# Reading a nanobody interface with LSm3, mutant by mutant

A phenylalanine sits on a strand of U6 snRNA-associated Sm-like protein LSm3, in a site that mixes hydrophobic side chains with arginines and acidic residues. The nanobody variants compared here were all modelled against that surface. Both the structures and the binding outcomes were computed, and none was measured.

Target sequence: MADETEQVPAINVKEPLDLIRLSLDERIYVKMRNERELRGRLHAYDQHLNMVLGEAEETVTTVEIDEETYEEVYRTTKRNISMLFVRGDGVILVSPPSMRAPI

Starting nanobody: QLQLVESGGGLVQAGGSLRLSCTASGSTGAMGWFRQGPGKEREFVASIFWDGGSTYYADSVKGRFTISRDNAKNTLYLQMNSLKSEDTAVYYCAAVVGDGDFLEFSHWGKGTRVTVSS

Backbone model:
Amino acid sequence: MADETEQVPAINVKEPLDLIRLSLDERIYVKMRNERELRGRLHAYDQHLNMVLGEAEETVTTVEIDEETYEEVYRTTKRNISMLFVRGDGVILVSPPSMRAPI
Amino acid sequence: QLQLVESGGGLVQAGGSLRLSCTASGSTGAMGWFRQGPGKEREFVASIFWDGGSTYYADSVKGRFTISRDNAKNTLYLQMNSLKSEDTAVYYCAAVVGDGDFLEFSHWGKGTRVTVSS
Repeated sequence: MADETEQVPAINVKEPLDLIRLSLDERIYVKMRNERELRGRLHAYDQHLNMVLGEAEETVTTVEIDEETYEEVYRTTKRNISMLFVRGDGVILVSPPSMRAPI
Repeated sequence: QLQLVESGGGLVQAGGSLRLSCTASGSTGAMGWFRQGPGKEREFVASIFWDGGSTYYADSVKGRFTISRDNAKNTLYLQMNSLKSEDTAVYYCAAVVGDGDFLEFSHWGKGTRVTVSS
């Protein structure tokens, strides 16, 4: 007899994709690898975090270490991108618009 | 030099249908349809990723519009059904070229006008 795995109820499941779904047509933050960050209006996404962003801003941060002082030197470069396709396999973190629920 | 040429726009009554076409002169990555209505900013309509057939739609068009691609003809389609007056816009074809974690929609057609009358 085949082992028919009963579907696990989705009780108490808080999926990151549910939060992203609520962010459609709103600006979101996307952390990419290699110190790259994106902010843009979320037009579309899928379960693999492939996304289409509009009115996007790319921020790239590079860090150099001064060999004489051992201090970190940060350099930030920003540019605007009208329409952007994001590959999900390069995404580290997606953050919906900030929602503060303090007491 | 990649060129994108749209066709199929026109005047149609509300509830009607149109099919837009976009012929590409060379290889593309993801492709999509965008539109700009009178006095509005350009907005995303639909896109298709060529290697997996994944499709994406704006909520305003889900269930009414279908994007598809014919690789033999190098042509992207947008089937628009149950058209509404708010679908009135210039529709643009756009394409992504290259490799990477994120890619700009950098190639755009000149657009085709769609007018939906009541």

Residues are numbered sequentially along each chain, not by an antibody scheme. At the start, binder residues 101 to 105 lay alongside the target, making backbone hydrogen bonds with its Met83, Arg87 and that phenylalanine, Phe85. The binder's Phe44, Phe49 and Tyr56 covered the neighboring surface. Each mutant was made from the best design so far and compared with it.

## Phenylalanine 102 to aspartate and leucine 103 to isoleucine

The binder's Phe102 rested against target Arg36, Glu58, Leu84 and Val86, while Leu103 shared a backbone hydrogen bond with target Phe85. The double mutant was predicted to be a poorer binder than the start. It could not be placed reliably. A negative charge near target Glu58 or a branched side chain crowding the backbone may have hurt, but neither substitution was tried alone.

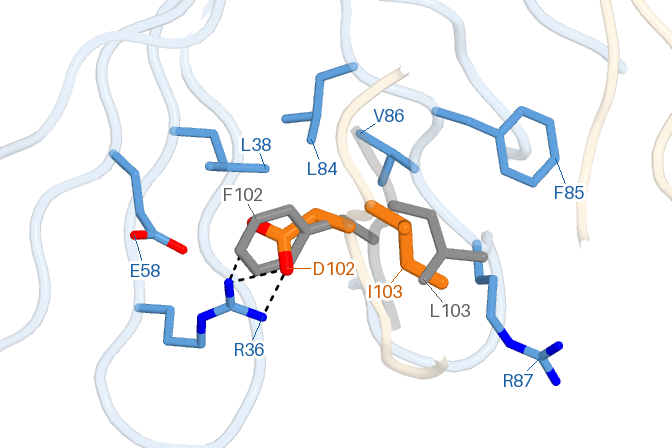
Phenylalanine 102 to aspartate and leucine 103 to isoleucine, with old side chains gray, new ones orange, and target residues including Arg36, Glu58 and Phe85 blue. In every panel, a dashed line is a polar contact in that particular model; the text counts only contacts that most of the models share.

## Glutamate 104 to leucine

The binder's Glu104 formed a salt bridge with target Arg79 and leaned on Ile81. Leucine was modelled as probably a worse binder, with no dependable pose. It might suit Ile81, but it cannot pair with arginine, which likely mattered more.

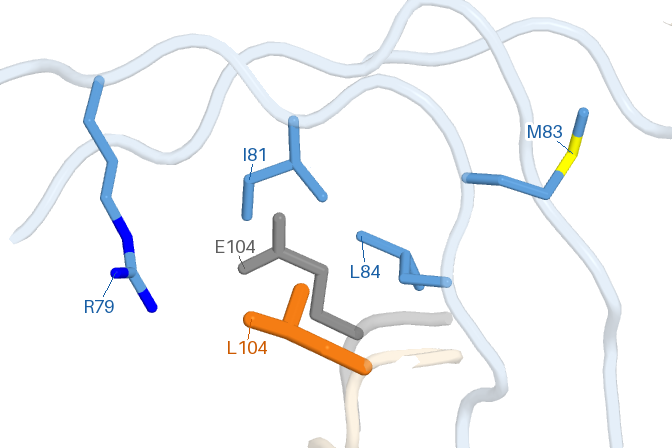
Glutamate 104 to leucine, beside target Arg79 and Ile81.

## Glutamate 104 to phenylalanine

This mutant put an aromatic ring in place of the same partner of target Arg79 and Ile81. The computed verdict was detrimental, and the binder's placement was uncertain. Rings can stack against arginine, but that apparently did not replace the charge pair.

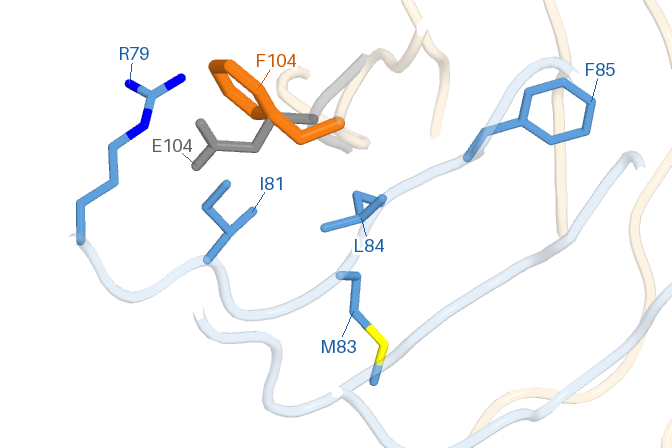
Glutamate 104 to phenylalanine, with target Arg79, Ile81 and Met83.

## Phenylalanine 102 to glycine

Glycine removed the binder ring that touched target Arg36, Glu58, Leu84 and Val86. Following this substitution, the nanobody was expected to bind about as tightly as the start, which remained the best design so far. The packing disappeared, and the Gly102 backbone hydrogen-bonded to target Arg36. The ring seemed dispensable, perhaps because the polar contact compensated.

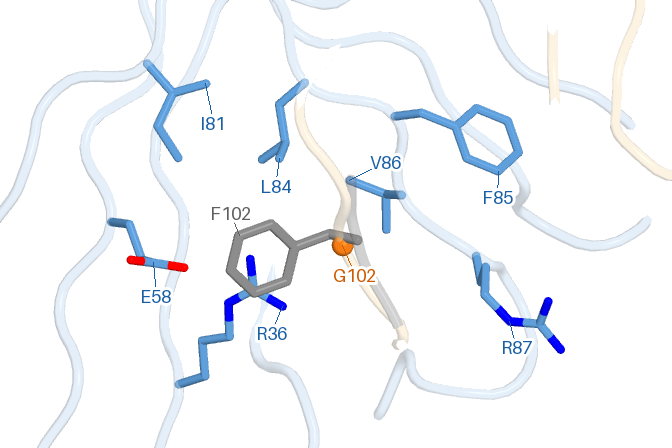
Phenylalanine 102 to glycine, near target Arg36, Glu58 and Leu84.

## Glycine 100 to glutamate and glutamate 104 to leucine

The binder's Gly100 only grazed target Arg87, whereas Glu104 engaged target Arg79 and Ile81. This mutant showed poorer predicted binding and gave no trustworthy pose. Leucine 104 had already been unfavorable alone, and adding a glutamate elsewhere in the loop did not rescue it.

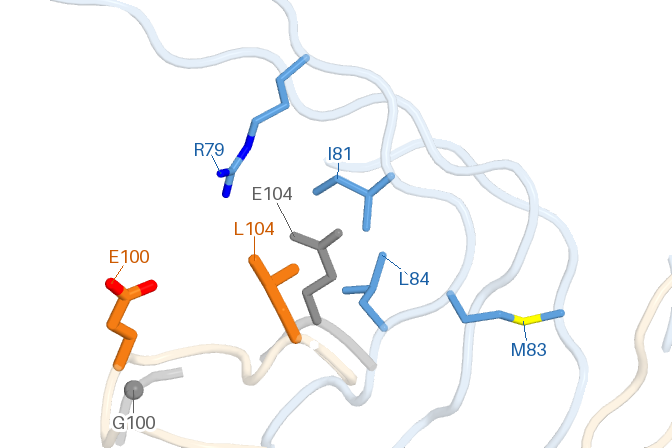
Glycine 100 to glutamate and glutamate 104 to leucine, with target Arg79 and Ile81.

## Glycine 100 to isoleucine

Here a branched side chain replaced the binder glycine that brushed target Arg87. The prediction was a likely poorer binder than the start. No reliable contacts emerged, but glycine permits backbone shapes that isoleucine resists, and the loop may have needed one.

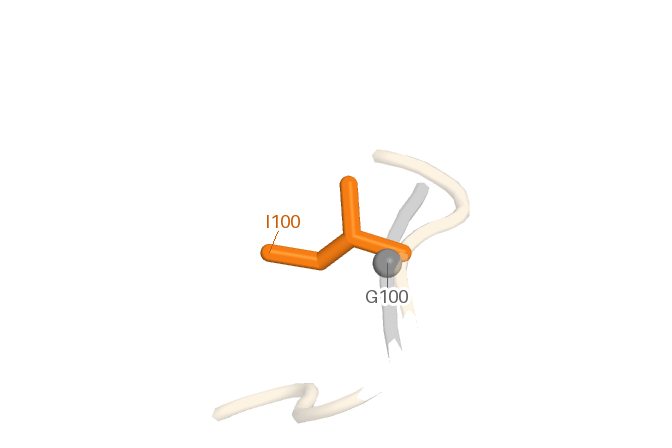
Glycine 100 to isoleucine, with no target residue close enough to draw.

## Aspartate 101 to glutamate and leucine 103 to alanine

The binder's Asp101 made a salt bridge with target Arg33 and a backbone hydrogen bond with Arg87, close to the like-charged Asp89. Binder Leu103 paired its backbone with target Phe85. The substitutions were computed to be probably neutral and were not kept. Both backbone bonds survived, and Glu101 lay against target Arg33 and Gly90. Position 103 seemed to work mainly through its backbone.

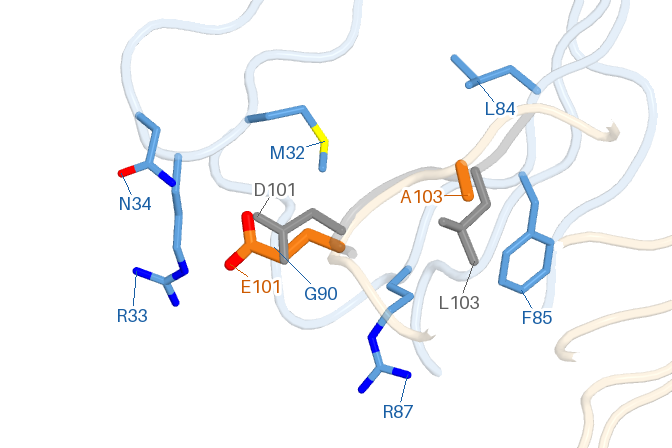
Aspartate 101 to glutamate and leucine 103 to alanine, with target Arg33, Phe85 and Arg87.

## Glycine 52 to serine

The binder's Gly52 had no consistent contact with the target. The predicted verdict on serine was beneficial, and this mutant became the best design so far. Ser52 made no lasting contact either, although binder Asp101 no longer sat close to target Asp89. The local contacts did not explain the gain.

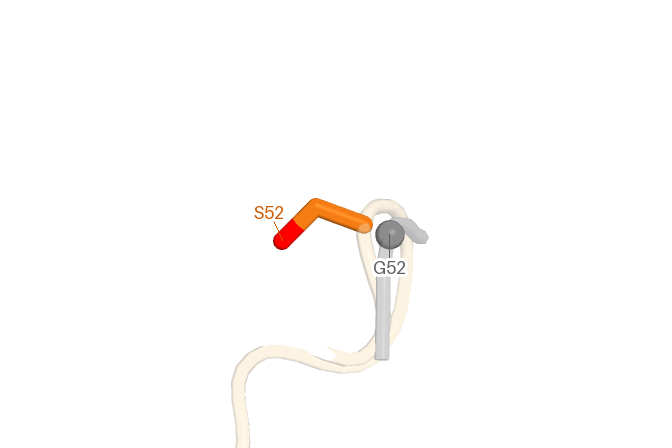
Glycine 52 to serine, with the old binder laid onto the new pose and no target residue near enough to draw.

## Phenylalanine 102 to leucine

With Ser52 carried forward, leucine replaced the binder ring lying against target Arg36, Glu58, Leu84 and Val86. The mutant was expected to bind about as tightly as the best design so far and was set aside. Leu102 kept those neighbors and also reached target Met32 and Leu38, suggesting that extra hydrophobic contact here bought little.

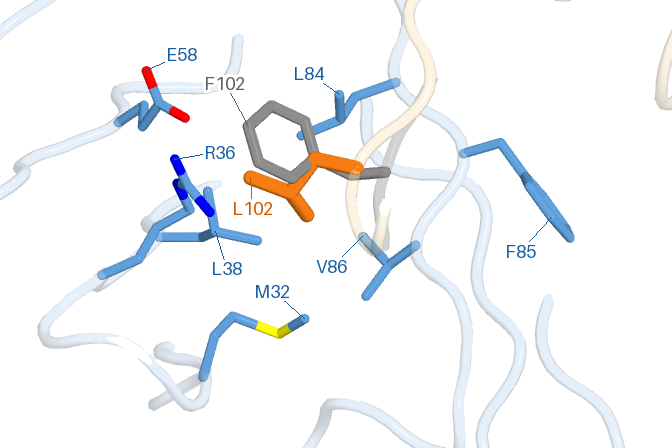
Phenylalanine 102 to leucine, among target Met32, Arg36, Leu38 and Leu84.

## Leucine 103 to arginine and glutamate 104 to arginine

The binder's Leu103 touched target Phe85 and bonded to its backbone, while Glu104 met target Arg79 and Ile81. The double mutant showed far poorer predicted binding and could not be positioned with confidence. Reversing the charge opposite Arg79 was a plausible cause, though arginine 103 may have contributed.

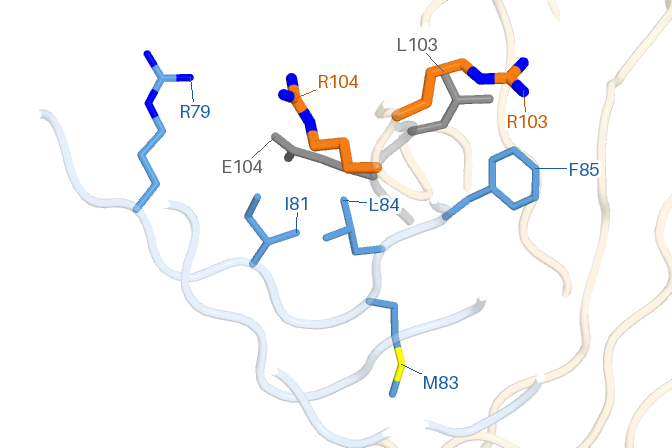
Leucine 103 to arginine and glutamate 104 to arginine, with target Arg79, Ile81 and Phe85.

## Glycine 100 to tyrosine

This substitution added a large ring where the binder's Gly100 had skimmed target Arg87. The model indicated a likely poorer binder than the best design so far, with an unresolved pose. As with isoleucine, the loop may have lacked the room or the geometry for a side chain.

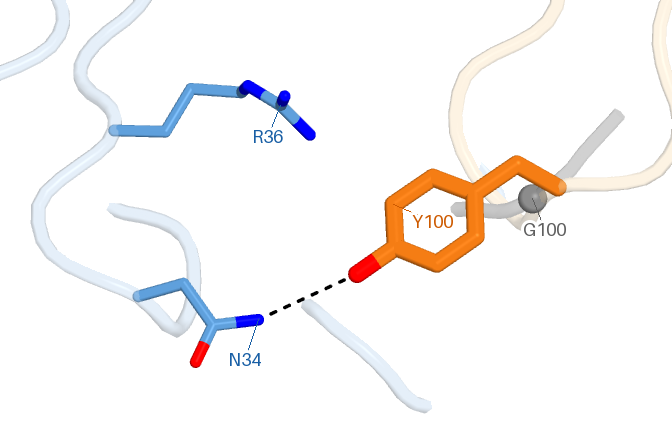
Glycine 100 to tyrosine, near target Asn34 and Arg36.

## Glutamate 104 to tyrosine

Tyrosine replaced the binder glutamate that paired with target Arg79 and touched Ile81. By prediction, this was probably a much worse binder. Its contacts could not be trusted, but a neutral hydroxyl was presumably no substitute for a negative charge, consistent with the other substitutions here.

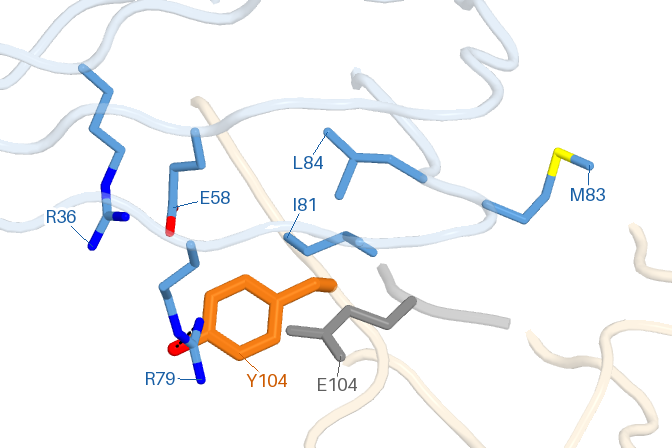
Glutamate 104 to tyrosine, with target Arg36, Arg79 and Ile81.

## Aspartate 101 to glutamate

The binder's Asp101 touched target Arg33 and Gly90, forming a salt bridge with the former and a backbone bond with Arg87. Lengthening it was computed to be inconsequential, so aspartate stayed. Glu101 preserved the salt bridge, the backbone bond and the Gly90 contact, which likely explains why either acid served.

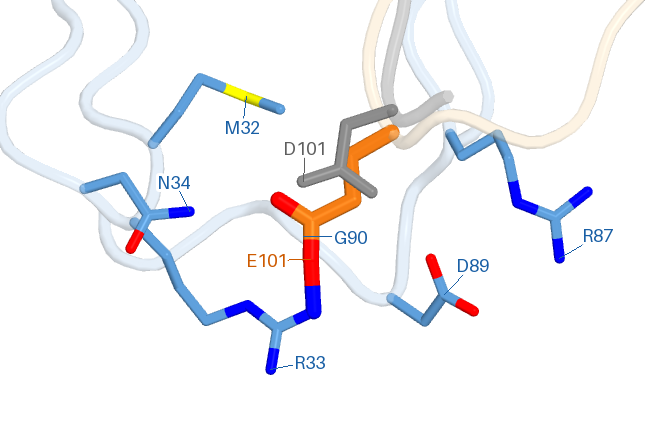
Aspartate 101 to glutamate, beside target Arg33, Arg87 and Gly90.

## Glycine 29 to phenylalanine

Gly29, in the binder's first antigen-binding loop, made no stable contact with the target. Following its substitution, the nanobody was predicted to bind far more tightly, and Phe29 joined Ser52 in the best design so far.

The new ring settled against target Asn50, Phe85 and Arg87, and the pose shifted. Binder Ala30 now met target Phe85, binder Phe49 reached target Tyr45, and binder Phe44 traded target His43 for Met83. Binder Phe34 lost its contact with Met83, and binder Glu41 moved away from the like-charged target Glu55. Covering Phe85 with another aromatic ring probably helped, though the wider rearrangement may also have mattered.

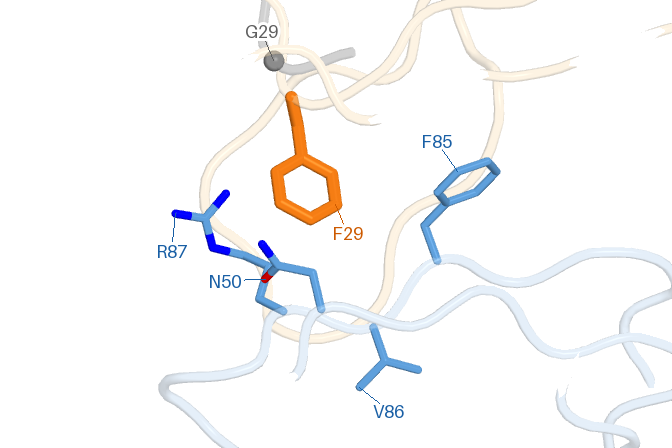
Glycine 29 to phenylalanine, with target Asn50, Phe85 and Arg87 and the old binder laid onto the new pose.

## Serine 52 to alanine and aspartate 101 to arginine

In the shifted pose, binder Ser52 hydrogen-bonded to target Asp46. Binder Asp101 touched target Met32, sat near Asp89 and bonded to the Arg87 backbone. The mutant was modelled as likely a far poorer binder.

Ala52 still touched Asp46 but lost the hydrogen bond, and Arg101 had no persistent partner. Binder Phe49 also lost target Asp46, and binder Phe102 lost target Met32 and Leu38. Either the missing hydroxyl or a positive charge near the target's arginines could have been responsible.

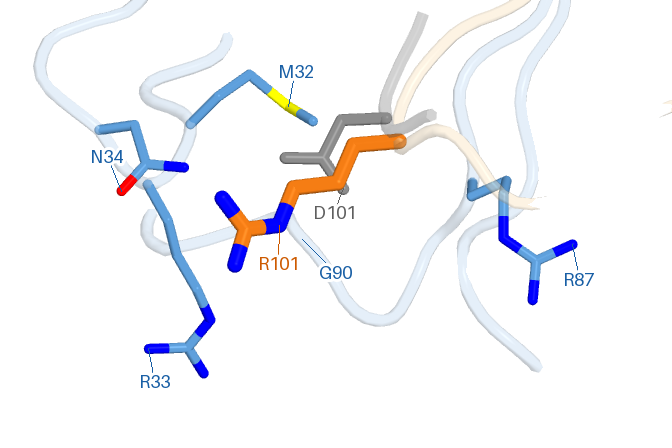
Aspartate 101 to arginine, with target Met32, Arg33 and Arg87.

## Serine 54 to asparagine

The binder's Ser54 hydrogen-bonded to the backbone of target Tyr45. Asparagine was computed to be probably a change for the worse. It kept that bond and added contact with target Asp46, while binder Phe102 lost target Met32. These small differences did not clearly account for the result.

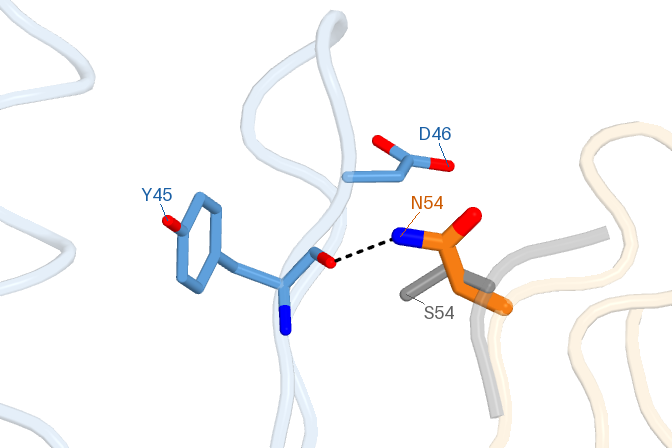
Serine 54 to asparagine, beside target Tyr45 and Asp46.

## Tyrosine 56 to aspartate and phenylalanine 102 to asparagine

The binder's Tyr56 hydrogen-bonded to target His43 and lay against it, Ala44 and Met83. Binder Phe102 touched target Met32, Arg36, Leu38, Glu58 and Leu84. The predicted verdict was beneficial, and both substitutions were carried forward.

Asp56 retained contact with His43 and Ala44. Asn102 hydrogen-bonded to Arg36 while still touching Leu38 and Leu84. The backbones of binder Gly98 and Gly100 gained hydrogen bonds to target Arg87, which lost its contact with binder Leu103. The added polar bonds may have outweighed the lost packing, but neither substitution can be credited alone.

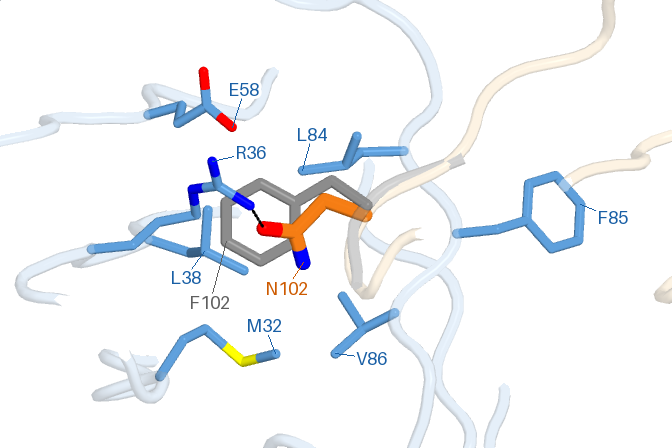
Phenylalanine 102 to asparagine, with target Arg36, Leu38 and Leu84.

## Phenylalanine 29 to tyrosine and phenylalanine 49 to histidine

The binder's Phe29 covered target Asn50, Phe85 and Arg87, and its Phe49 nestled among target Ala44, Tyr45, Asp46, Asn50, Met51, Val52 and Phe85. Following these substitutions, the nanobody was expected to bind much less tightly, and no convincing pose emerged. Both rings became more polar, which may be costly when buried around Phe85, although their effects were not separated.

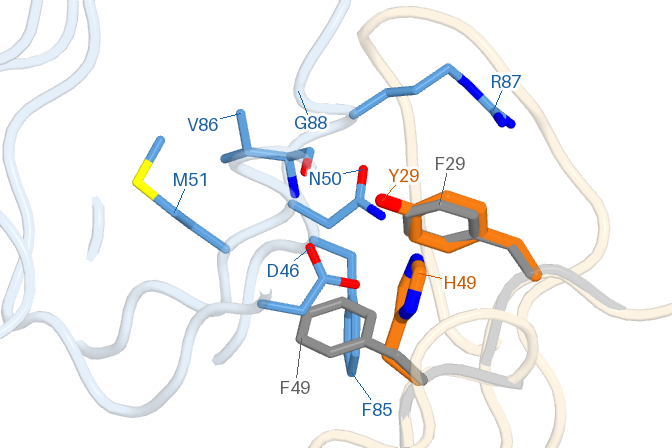
Phenylalanine 29 to tyrosine and phenylalanine 49 to histidine, laid onto the earlier design's pose, with target Asp46, Asn50 and Phe85.

## Serine 52 to lysine and phenylalanine 105 to leucine

The binder's Ser52 hydrogen-bonded to target Asp46, and its Phe105 rested on target Met83 and Phe85. This mutant showed far poorer computed binding, with its placement left in doubt. Lysine might have been too long to fit despite its complementary charge, or leucine too small to replace the ring.

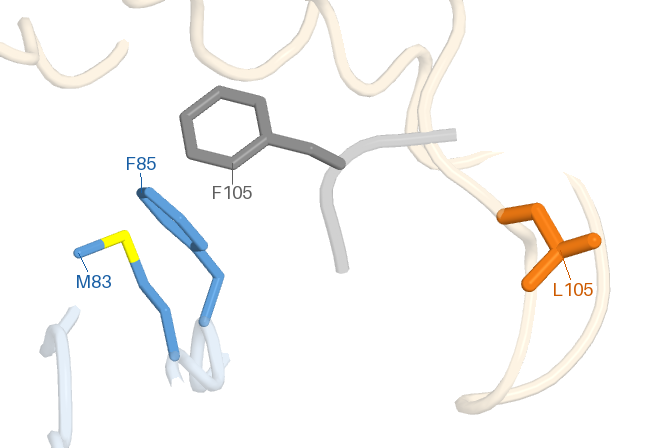
Phenylalanine 105 to leucine, laid onto the earlier design's pose, with target Met83 and Phe85.

## The best design and what LSm3 wants

The best design overall combined glycine 29 to phenylalanine, glycine 52 to serine, tyrosine 56 to aspartate and phenylalanine 102 to asparagine. It was predicted to bind far better than the start, with a confidently modelled interface.

Final sequence: QLQLVESGGGLVQAGGSLRLSCTASGSTFAMGWFRQGPGKEREFVASIFWDSGSTDYADSVKGRFTISRDNAKNTLYLQMNSLKSEDTAVYYCAAVVGDGDNLEFSHWGKGTRVTVSS

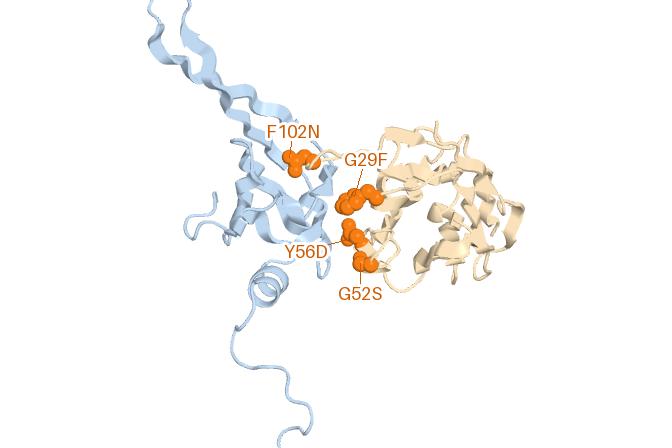
The whole final complex, with the target pale blue, the binder pale orange and side chains that differ from the start as orange spheres.

The predictions favored nonpolar cover around target Phe85, supplied by binder Phe29, Phe49 and Phe105, although only Phe29 was tested alone. Beside that patch, they favored a loop whose backbone paired with target Phe85 and Arg87 and whose side chains met the target's arginines: glutamate at binder position 104 for Arg79, and either acid at 101 for Arg33.

Binder position 102 tolerated glycine and leucine, and asparagine there, bonded to target Arg36, was favored together with aspartate 56. Small serines at binder positions 52 and 54 suited the surface around target Asp46.

The predictions argued against replacing the binder's Glu104 with a hydrophobic or aromatic residue, or adding bulk at its Gly100. With the caution due to paired substitutions, they also disfavored positive charges at binder positions 52, 101, 103 and 104, and more polar rings at 29 and 49.